# Shaping a nanobody against a DinB-like protein

A phenylalanine follows a proline and a tyrosine in one loop of the target, near helices bearing histidines and acidic residues. The target is a DinB-like domain-containing protein from Chloroflexota, possibly just one domain of it. Nothing here has been assayed: every structure and every effect on binding is a model's prediction.

Target: MSEDTREQLISKLETSQRQLTALLNSVADNQDWQPSPDAWSFRYQAAHLATVEKEAYWDRVTRIAAGENPHFEPYFNTGRDFSQHELGNSLREWAVTRRKIIDFVRSLPQEKITLTGTHDTFGTITVLDVLQGMLDHDREHLGELTQLVADCRTEVQHS

Starting nanobody: QVQLVESGGGSVQAGGSLRLSCAASGSVSRVDLMGWYRQAPGKQRELVAAIARSGKAEYADFVKGRFTISRDNAKNTVYLQMNSLKPEDTAVYYCKAEVVGSTLSDRPKGYWGQGTQVTVSS

This is the structural model for those sequences.
């Protein structure tokens, strides 16, 4: 059961990452476009994806699987300056980290899948809960970015 | 629904101090991240400082050593102590509260206050 669930989550994560990557690559030439002055650019979006993967998701899965019984706060992007991050490089770094997480989780013995940590909001979480959170995160960004890419293309086409 | 009420803004001479406060109310039992942003005329809104429920604080680089953020979790209130104020600190200061939603993504939903003016004279 957990092995079937694990592989189903992994398959969905590979799909969602491909979809986001294709979408962001399609606007790489406009990576500094913003729908409004306060909104994230595509550069920032890509850097955020790479950074949350490395700083939150990788940390969470490895520390839970190590039996540390870790405690996590929600991940916030507050105060981050991604002006030096190039969109294409960010997507490549994101892909590397996602592959590491997937390979790590796929290789985990059954007894480590049941280990837990705690999250301020969600309480007790397992490695599979982290993967589900990664998928929810991807899908939320995909919905938003689909509209933003369409808006960007419309604006660029008319100027 | 979350409402944010800022207070403590005003005018001071360069080198002076102000203390901002912001209380969150409404249908929320817990606010995960609280912070202050500022916007000068013709500029983009920028982070000043933020503080998690744990008390862990982060500051923008331009703020280091001059401002201190703190919070009272029981009152869902955040404070910003602003010392050694400079004319370039003149801006509208906005409180932001972030509440993590129901998905396991832990993506927050953000709420903004109406802003309070800070004016620093040379």
């Amino acid at each position: 059961m957990s092995e079937d669930t694990r592989e189903q989550l992994i398959s969905k994560l590979e799909t969602s990452q491909r979809q986001l990557t294709a979408l962001l690559n399609s606007v790489a030439d406009n990576q500094d476009w913003q729908p409004s002055p306060d909104a994230w650019s595509f550069r920032y979006q890509a850097a955020h994806l790479a950074t949350v993967e490395k700083e939150a998701y990788w940390d969470r899965v490895t520390r839970i699987a190590a039996g540390e019984n870790p405690h996590f706060e929600p991940y916030f992007n507050t105060g981050r300056d991604f002006s030096q991050h190039e969109l294409g490089n960010s997507l490549r770094e994101w892909a590397v980290t996602r592959r590491k997480i997937i390979d790590f989780v796929r290789s985990l013995p059954q007894e480590k899948i049941t280990l837990t940590g705690t999250h301020d909001t969600f309480g007790t979480i397992t490695v599979l809960d982290v993967l589900q959170g990664m998928l929810d995160h991807d899908r939320e960004h995909l919905g938003e970015l689909t509209q933003l890419v369409a808006d960007c293309r419309t604006e660029v086409q008319h100027s | 629904q979350v409402q944010l009420v800022e207070s403590g803004g005003g005018s001071v001479q360069a080198g002076g101090s102000l203390r901002l406060s912001c209380a969150a109310s409404g249908s929320v039992s817990r606010v995960d991240l609280m912070g202050w942003y500022r916007q000068a005329p013709g500029k983009q809104r920028e982070l000043v400082a933020a503080i998690a429920r744990s008390g862990k604080a982060e500051y923008a680089d331009f703020v280091k050593g001059r401002f201190t953020i703190s919070r009272d979790n029981a009152k869902n209130t955040v404070y910003l102590q602003m010392n050694s104020l400079k004319p370039e600190d003149t801006a509208v200061y906005y409180c932001k509260a972030e509440v993590v939603g129901s998905t396991l993504s832990d993506r927050p939903k953000g709420y903004w206050g109406q802003g309070t003016q800070v004016t620093v004279s040379s």

Residues are numbered sequentially along each chain, not by an antibody scheme. Each step mutates the incumbent, the best binder so far, and is judged against it.

## Step 1

Do D32Y, A52R and R107Y loosen the binder's hold? No, the predicted hold is firmer, and all three enter the incumbent.

In CDR1, D32 touches target P74; Y32 also reaches target F76 and hydrogen-bonds to D120. In CDR2, A52 only grazes target E73, whereas R52 forms a salt bridge with it and bonds to the P74 backbone. In CDR3, Y107 gives up the arginine's salt bridges to target E140 and E144, but lies along the same helix, hydrogen-bonds to E144 and reaches W40. Any of these could contribute.

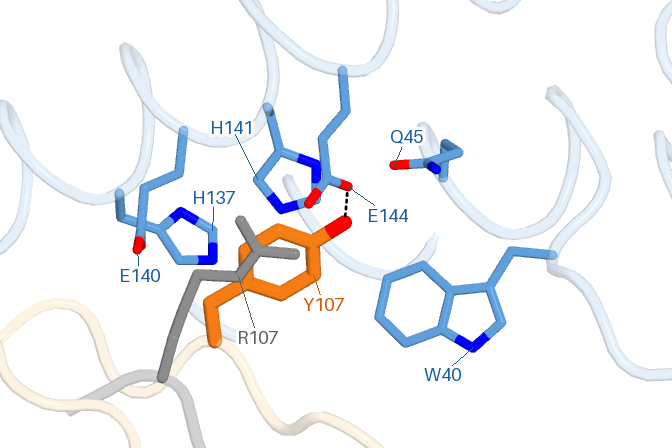
R107Y beside target W40, H137, E140, H141 and E144, with the old side chain gray, the new one orange and target residues blue. In every panel, a dashed line is a polar contact in that particular model; the text goes by what most predictions agree on, which may be fewer bonds.

## Step 2

Are L33Y and K56R a good idea for binding? A bad idea: predicted affinity drops, and the incumbent stays.

Y33 meets target F76 and T78, just as leucine does, while R56 turns a marginal contact with target E73 into a salt bridge. These contacts don't explain the loss, though tyrosine may be too bulky here.

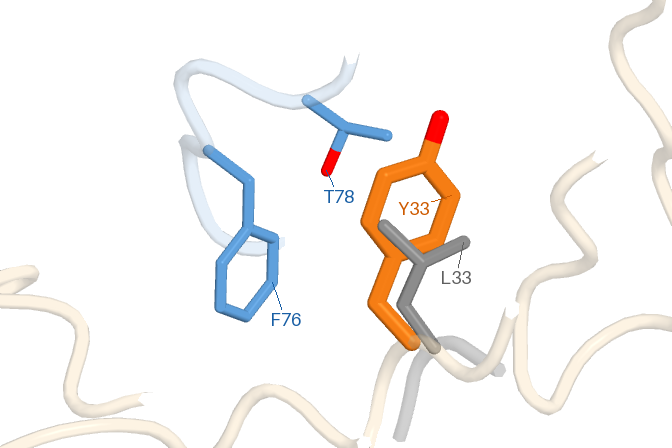
L33Y beside target F76 and T78.

## Step 3

After G101F, D106G and K109R, how does the binder compare with the incumbent? It is predicted to bind far worse, with no reliable placement on the target, and is set aside.

In the incumbent, D106 pairs with target R60, hydrogen-bonds to H119 and rests against P74 and Y75. Glycine has no side chain for these jobs, making it a plausible culprit. However, K109, which pairs with target E144, changes too, as does G101, which has no steady contact.

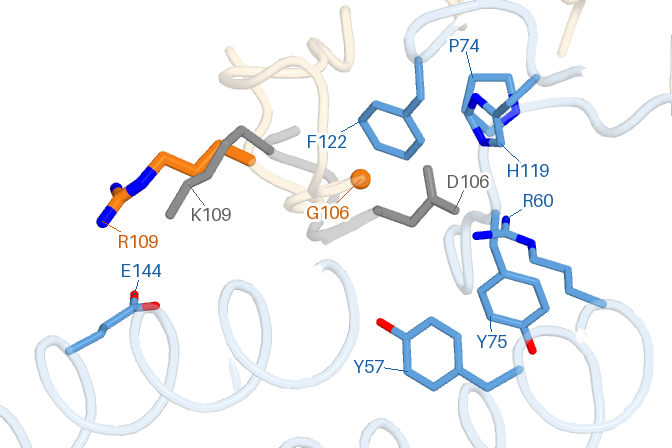
D106G and K109R, with target Y57, R60, P74, Y75, H119, F122 and E144.

## Step 4

Do R52S and G101P weaken the grip? Yes, severely in the prediction, which finds no dependable binding position. Neither is kept.

Serine lacks the charge and reach with which R52 engages target E73, P74 and F76. Proline restricts the backbone far more than glycine and could distort CDR3. The two effects cannot be separated.

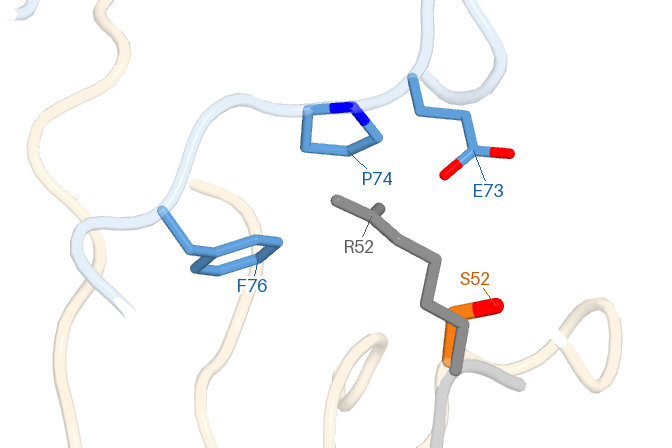
R52S beside target E73, P74 and F76.

## Step 5

Y32D with E58Q: good or bad for binding? Neither, really. Predicted binding holds steady, and the incumbent remains.

D32 keeps contact with target F76 but loses P74 and the hydrogen bond to D120. CDR2 position 58 touches target T78 as either residue. Perhaps the tyrosine matters less than its contacts suggest, or glutamine offsets its loss.

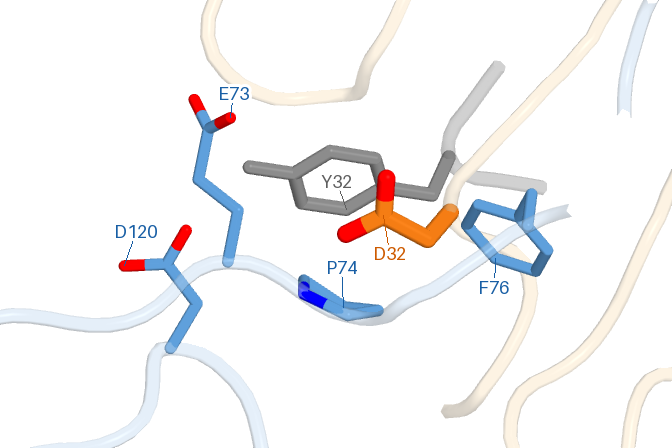
Y32D beside target E73, P74, F76 and D120.

## Step 6

Where do R52Y, G101W and Y107K leave the binder? Far behind the incumbent in predicted binding, without a trustworthy docked structure, so they are dropped.

Tyrosine cannot reproduce R52's salt bridge to target E73, and lysine lacks the ring that Y107 lays against target H137 and H141. Binder G101 has now changed in three heavy losses, but always alongside a well-connected residue, so its own role stays uncertain.

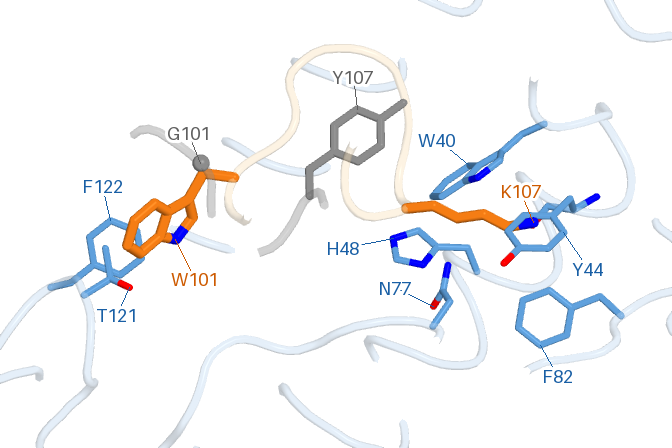
Y107K and G101W, with the variant overlaid on the earlier pose, near target W40, Y44, H48, N77, F82, T121 and F122.

## Step 7

Does L33V reduce the binder's hold? No, the modelled hold strengthens, and V33 joins the incumbent.

Valine keeps leucine's contact with target F76 but no longer touches T78. Binder E98 now hydrogen-bonds to that threonine, and binder V100 reaches F76. This lone mutation earns the credit, perhaps because a compact hydrophobic side chain lets its neighbours settle around the target loop.

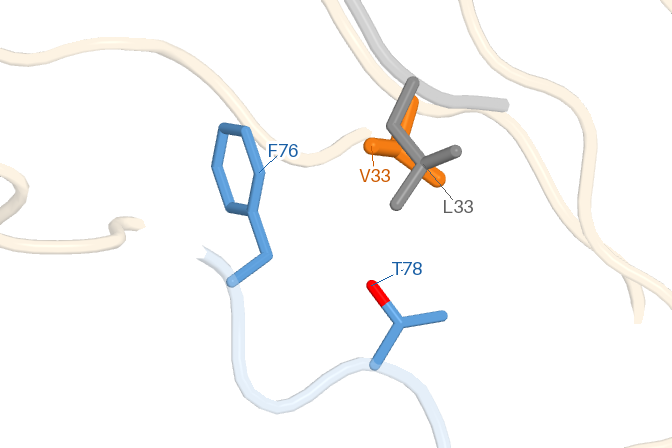
L33V beside target F76 and T78.

## Step 8

Is A57T with E58Q a good move? It is: predicted affinity rises, and both carry forward.

Binder position 57 has no steady contact before or after. E58 merely brushes target T78, while Q58 hydrogen-bonds to its backbone. An amide can donate a hydrogen bond where a carboxylate cannot, which may help, although Q58 shows no such bond in step 5 and T57 could act indirectly.

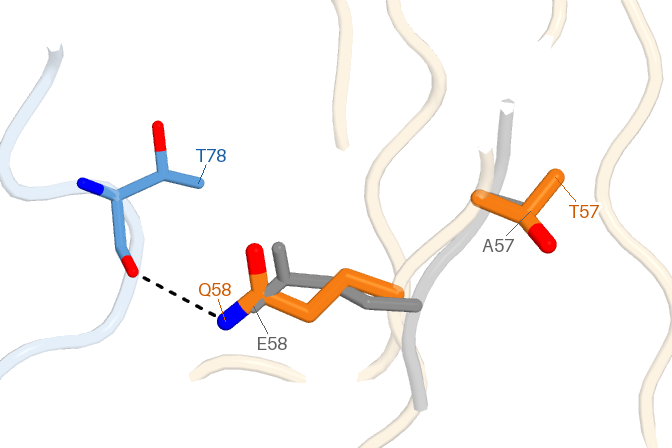
E58Q and A57T, with target T78.

## Step 9

Following Q58Y, T103I and L104Y, how does binding compare? It is predicted to be much weaker, and the incumbent stands.

Y58 touches target G79 but forfeits the backbone bond to T78. In CDR3, L104 nestles among target H119, F122, I125 and D129; Y104 makes no lasting contact. I103 also loses threonine's faint contacts with target F122 and D136. A rigid ring may fit leucine's niche poorly, though all three mutations are suspects.

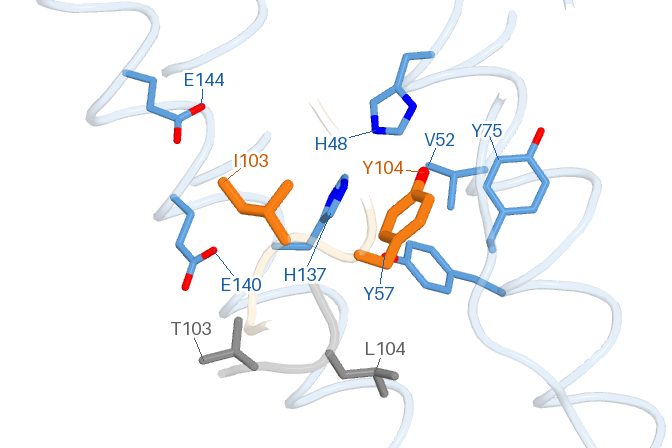
L104Y and T103I, with the old binder overlaid on the new pose, near target H48, V52, Y57, Y75, H137, E140 and E144.

## Step 10

Does P108T loosen the hold? No, the computed hold is about the same, and proline stays for now.

Binder P108 touches target W40, H48 and F76, while threonine keeps only F76. The contacts with W40 and H48 therefore seem to contribute little.

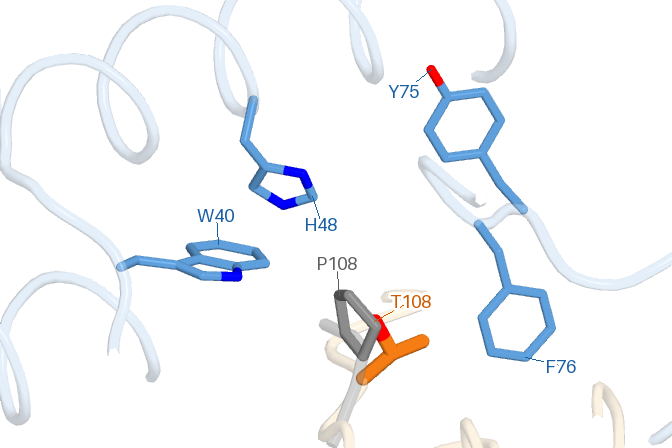
P108T beside target W40, H48, Y75 and F76.

## Step 11

Are Y32D, K56R and T57P helpful or harmful together? Harmful: predicted binding falls, and none is retained.

D32 again lacks tyrosine's contacts with target P74 and D120. R56 preserves lysine's salt bridge to target E73, and P57, like T57, has no steady partner. Binder L104 also slips away from target H119 and I125. Since Y32D is tolerated in step 5, the CDR2 mutations may share responsibility.

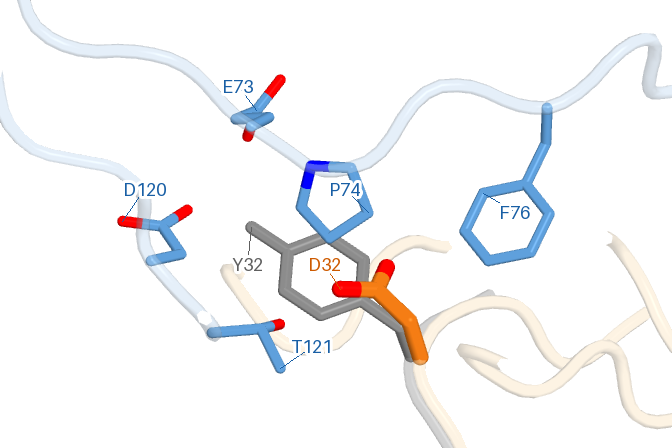
Y32D with target E73, P74, F76, D120 and T121.

## Step 12

With Y32N, A50D and T103I, how does the binder measure up? The model expects far poorer binding and cannot place it with confidence. The incumbent is unchanged.

Asparagine removes the ring lying against target P74 and F76. Binder A50 sits at the edge of target T78, where aspartate might bury an unpaired charge. T103I removes a hydroxyl near target D136, as in step 9, but is isolated in neither case.

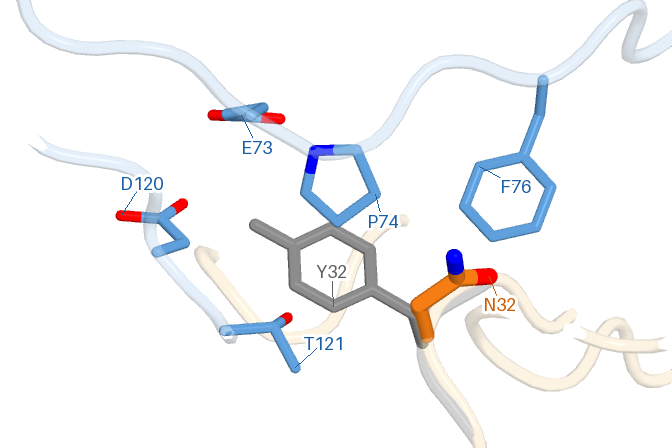
Y32N, with the variant overlaid on the earlier pose, beside target E73, P74, F76, D120 and T121.

## Step 13

Do Y32I, V33G and Y107W reduce the hold? Yes, the predicted hold weakens, so they are discarded.

I32 still meets target P74 and F76 but cannot hydrogen-bond to D120. G33 scarcely reaches F76, suggesting that this position can be too small. W107 stays along the target helix but loses W40 and the hydrogen bond to E144. Both tyrosine hydroxyls and valine's bulk go together, so the cause is unresolved.

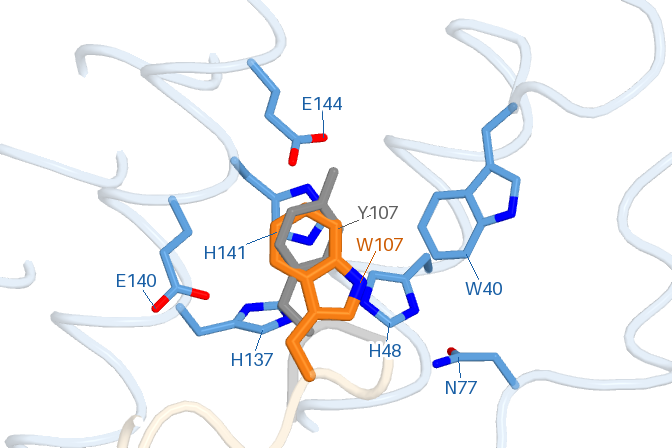
Y107W beside target W40, H48, N77, H137, E140, H141 and E144.

## Step 14

Is S102K good or bad for binding? Neither: predicted affinity is essentially level, and serine stays.

Both side chains only skim target F122. This CDR3 position appears peripheral, with no steady partner for the added charge.

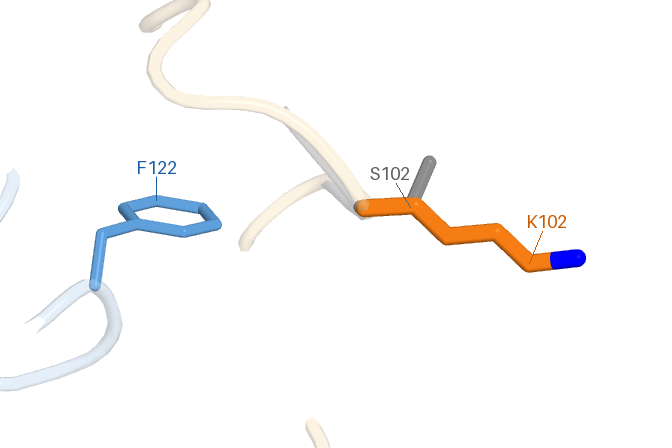
S102K beside target F122.

## Step 15

After R52S, S54G and D106Q, how does the binder fare against the incumbent? Its modelled binding is far worse, and the variant is abandoned.

S52 loses the salt bridge to target E73 and the bond to P74, while G54 loses serine's hydrogen bond to E73. Neutral Q106 keeps neither the salt bridge to target R60 nor the contacts with Y75. Removing charge pairs from both CDR2 and CDR3 probably accounts for much of the loss.

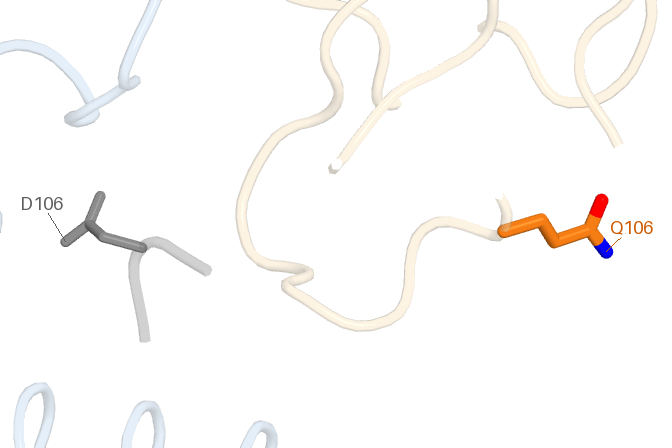
D106Q, with the old binder overlaid on the new pose and no target residue close enough to draw.

## Step 16

Do S105G, P108T and G110D weaken the grip? No, it is predicted to tighten, and all three enter the incumbent.

G105 keeps a backbone hydrogen bond to target Y57 but sheds serine's contacts with D136, H137 and E140. T108 again retains only target F76, and D110, unlike glycine, grazes W40. Meanwhile, binder T103 settles against target D136 and binder D106 against P74. P108T alone is neutral, so the other mutations are likelier contributors; glycine may let CDR3 seat more comfortably.

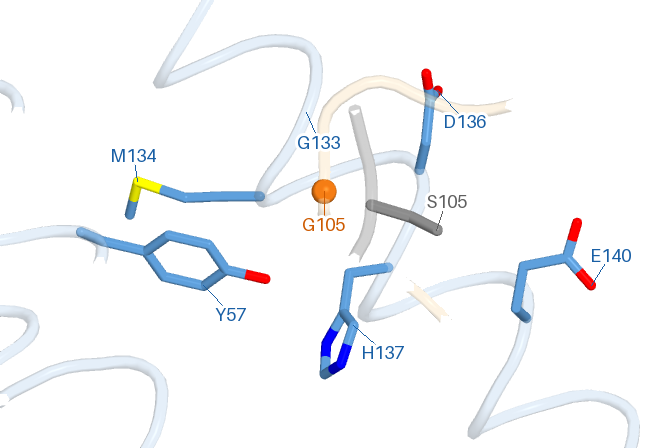
S105G beside target Y57, G133, M134, D136, H137 and E140.

## Step 17

Is G105Q a good idea? No, predicted binding declines, and glycine stays.

Q105 reaches target H119 and F122 but loses the backbone bond to Y57. Binder Y107 leaves target H137 and E140 for W40 and H48, and binder T103 leaves D136. The longer side chain apparently shifts CDR3 off its seat on the helix.

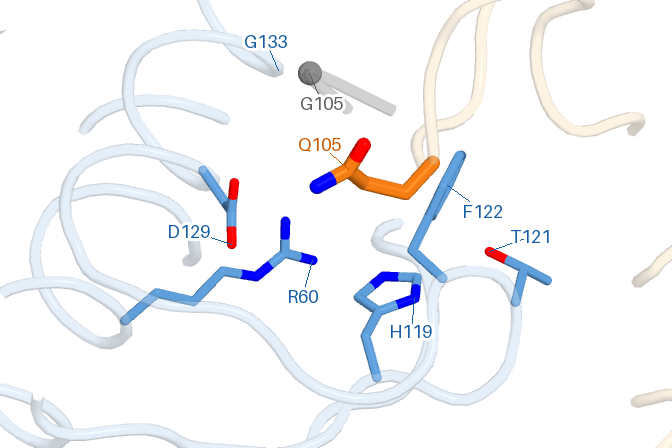
G105Q, with the old binder overlaid on the new pose, near target R60, H119, T121, F122, D129 and G133.

## The resulting design

The best design comes from step 16 and carries D32Y, L33V, A52R, A57T, E58Q, S105G, R107Y, P108T and G110D. It is predicted to bind far better than the starting nanobody, with a confidently modelled interface.

Final nanobody: QVQLVESGGGSVQAGGSLRLSCAASGSVSRVYVMGWYRQAPGKQRELVAAIRRSGKTQYADFVKGRFTISRDNAKNTVYLQMNSLKPEDTAVYYCKAEVVGSTLGDYTKDYWGQGTQVTVSS

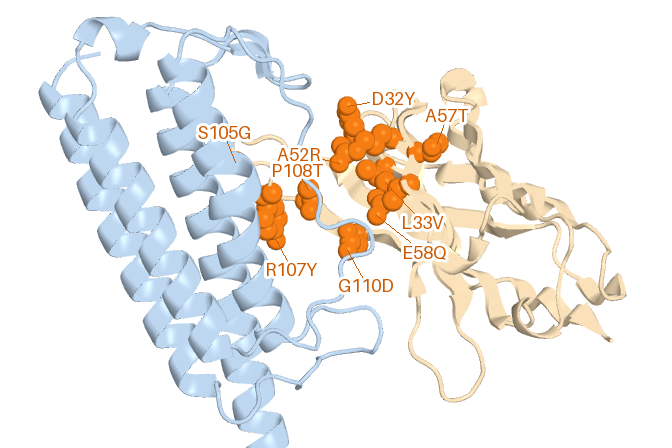
The final complex, with the target pale blue, the binder pale orange and side chains that differ from the start as orange spheres.

## What this target wants

The predictions favor a binder that surrounds target F76, here with Y32, V33, E98 and T108. Position 33 does best with compact, hydrophobic valine. Tyrosine at 32 adds a hydrogen bond to target D120, though it may be dispensable. Further along the target loop, binder Q58 and E98 hydrogen-bond to T78, and framework Y37 to the G79 backbone.

They also favor two charge pairs: binder R52 with target E73, and binder D106 with target R60. Every variant that removes either is predicted to bind far worse, though always with other mutations present.

In the rest of CDR3, the preferred arrangement is leucine at 104 against target F122, glycine at 105 bonding to target Y57, and tyrosine at 107 along target H137, E140, H141 and E144. Positions 102 and 108 tolerate the substitutions tried.

The predictions argue against a long side chain at 105 and, less directly, against tyrosine or glycine at 33, tyrosine at 104, isoleucine at 103 and replacing G101.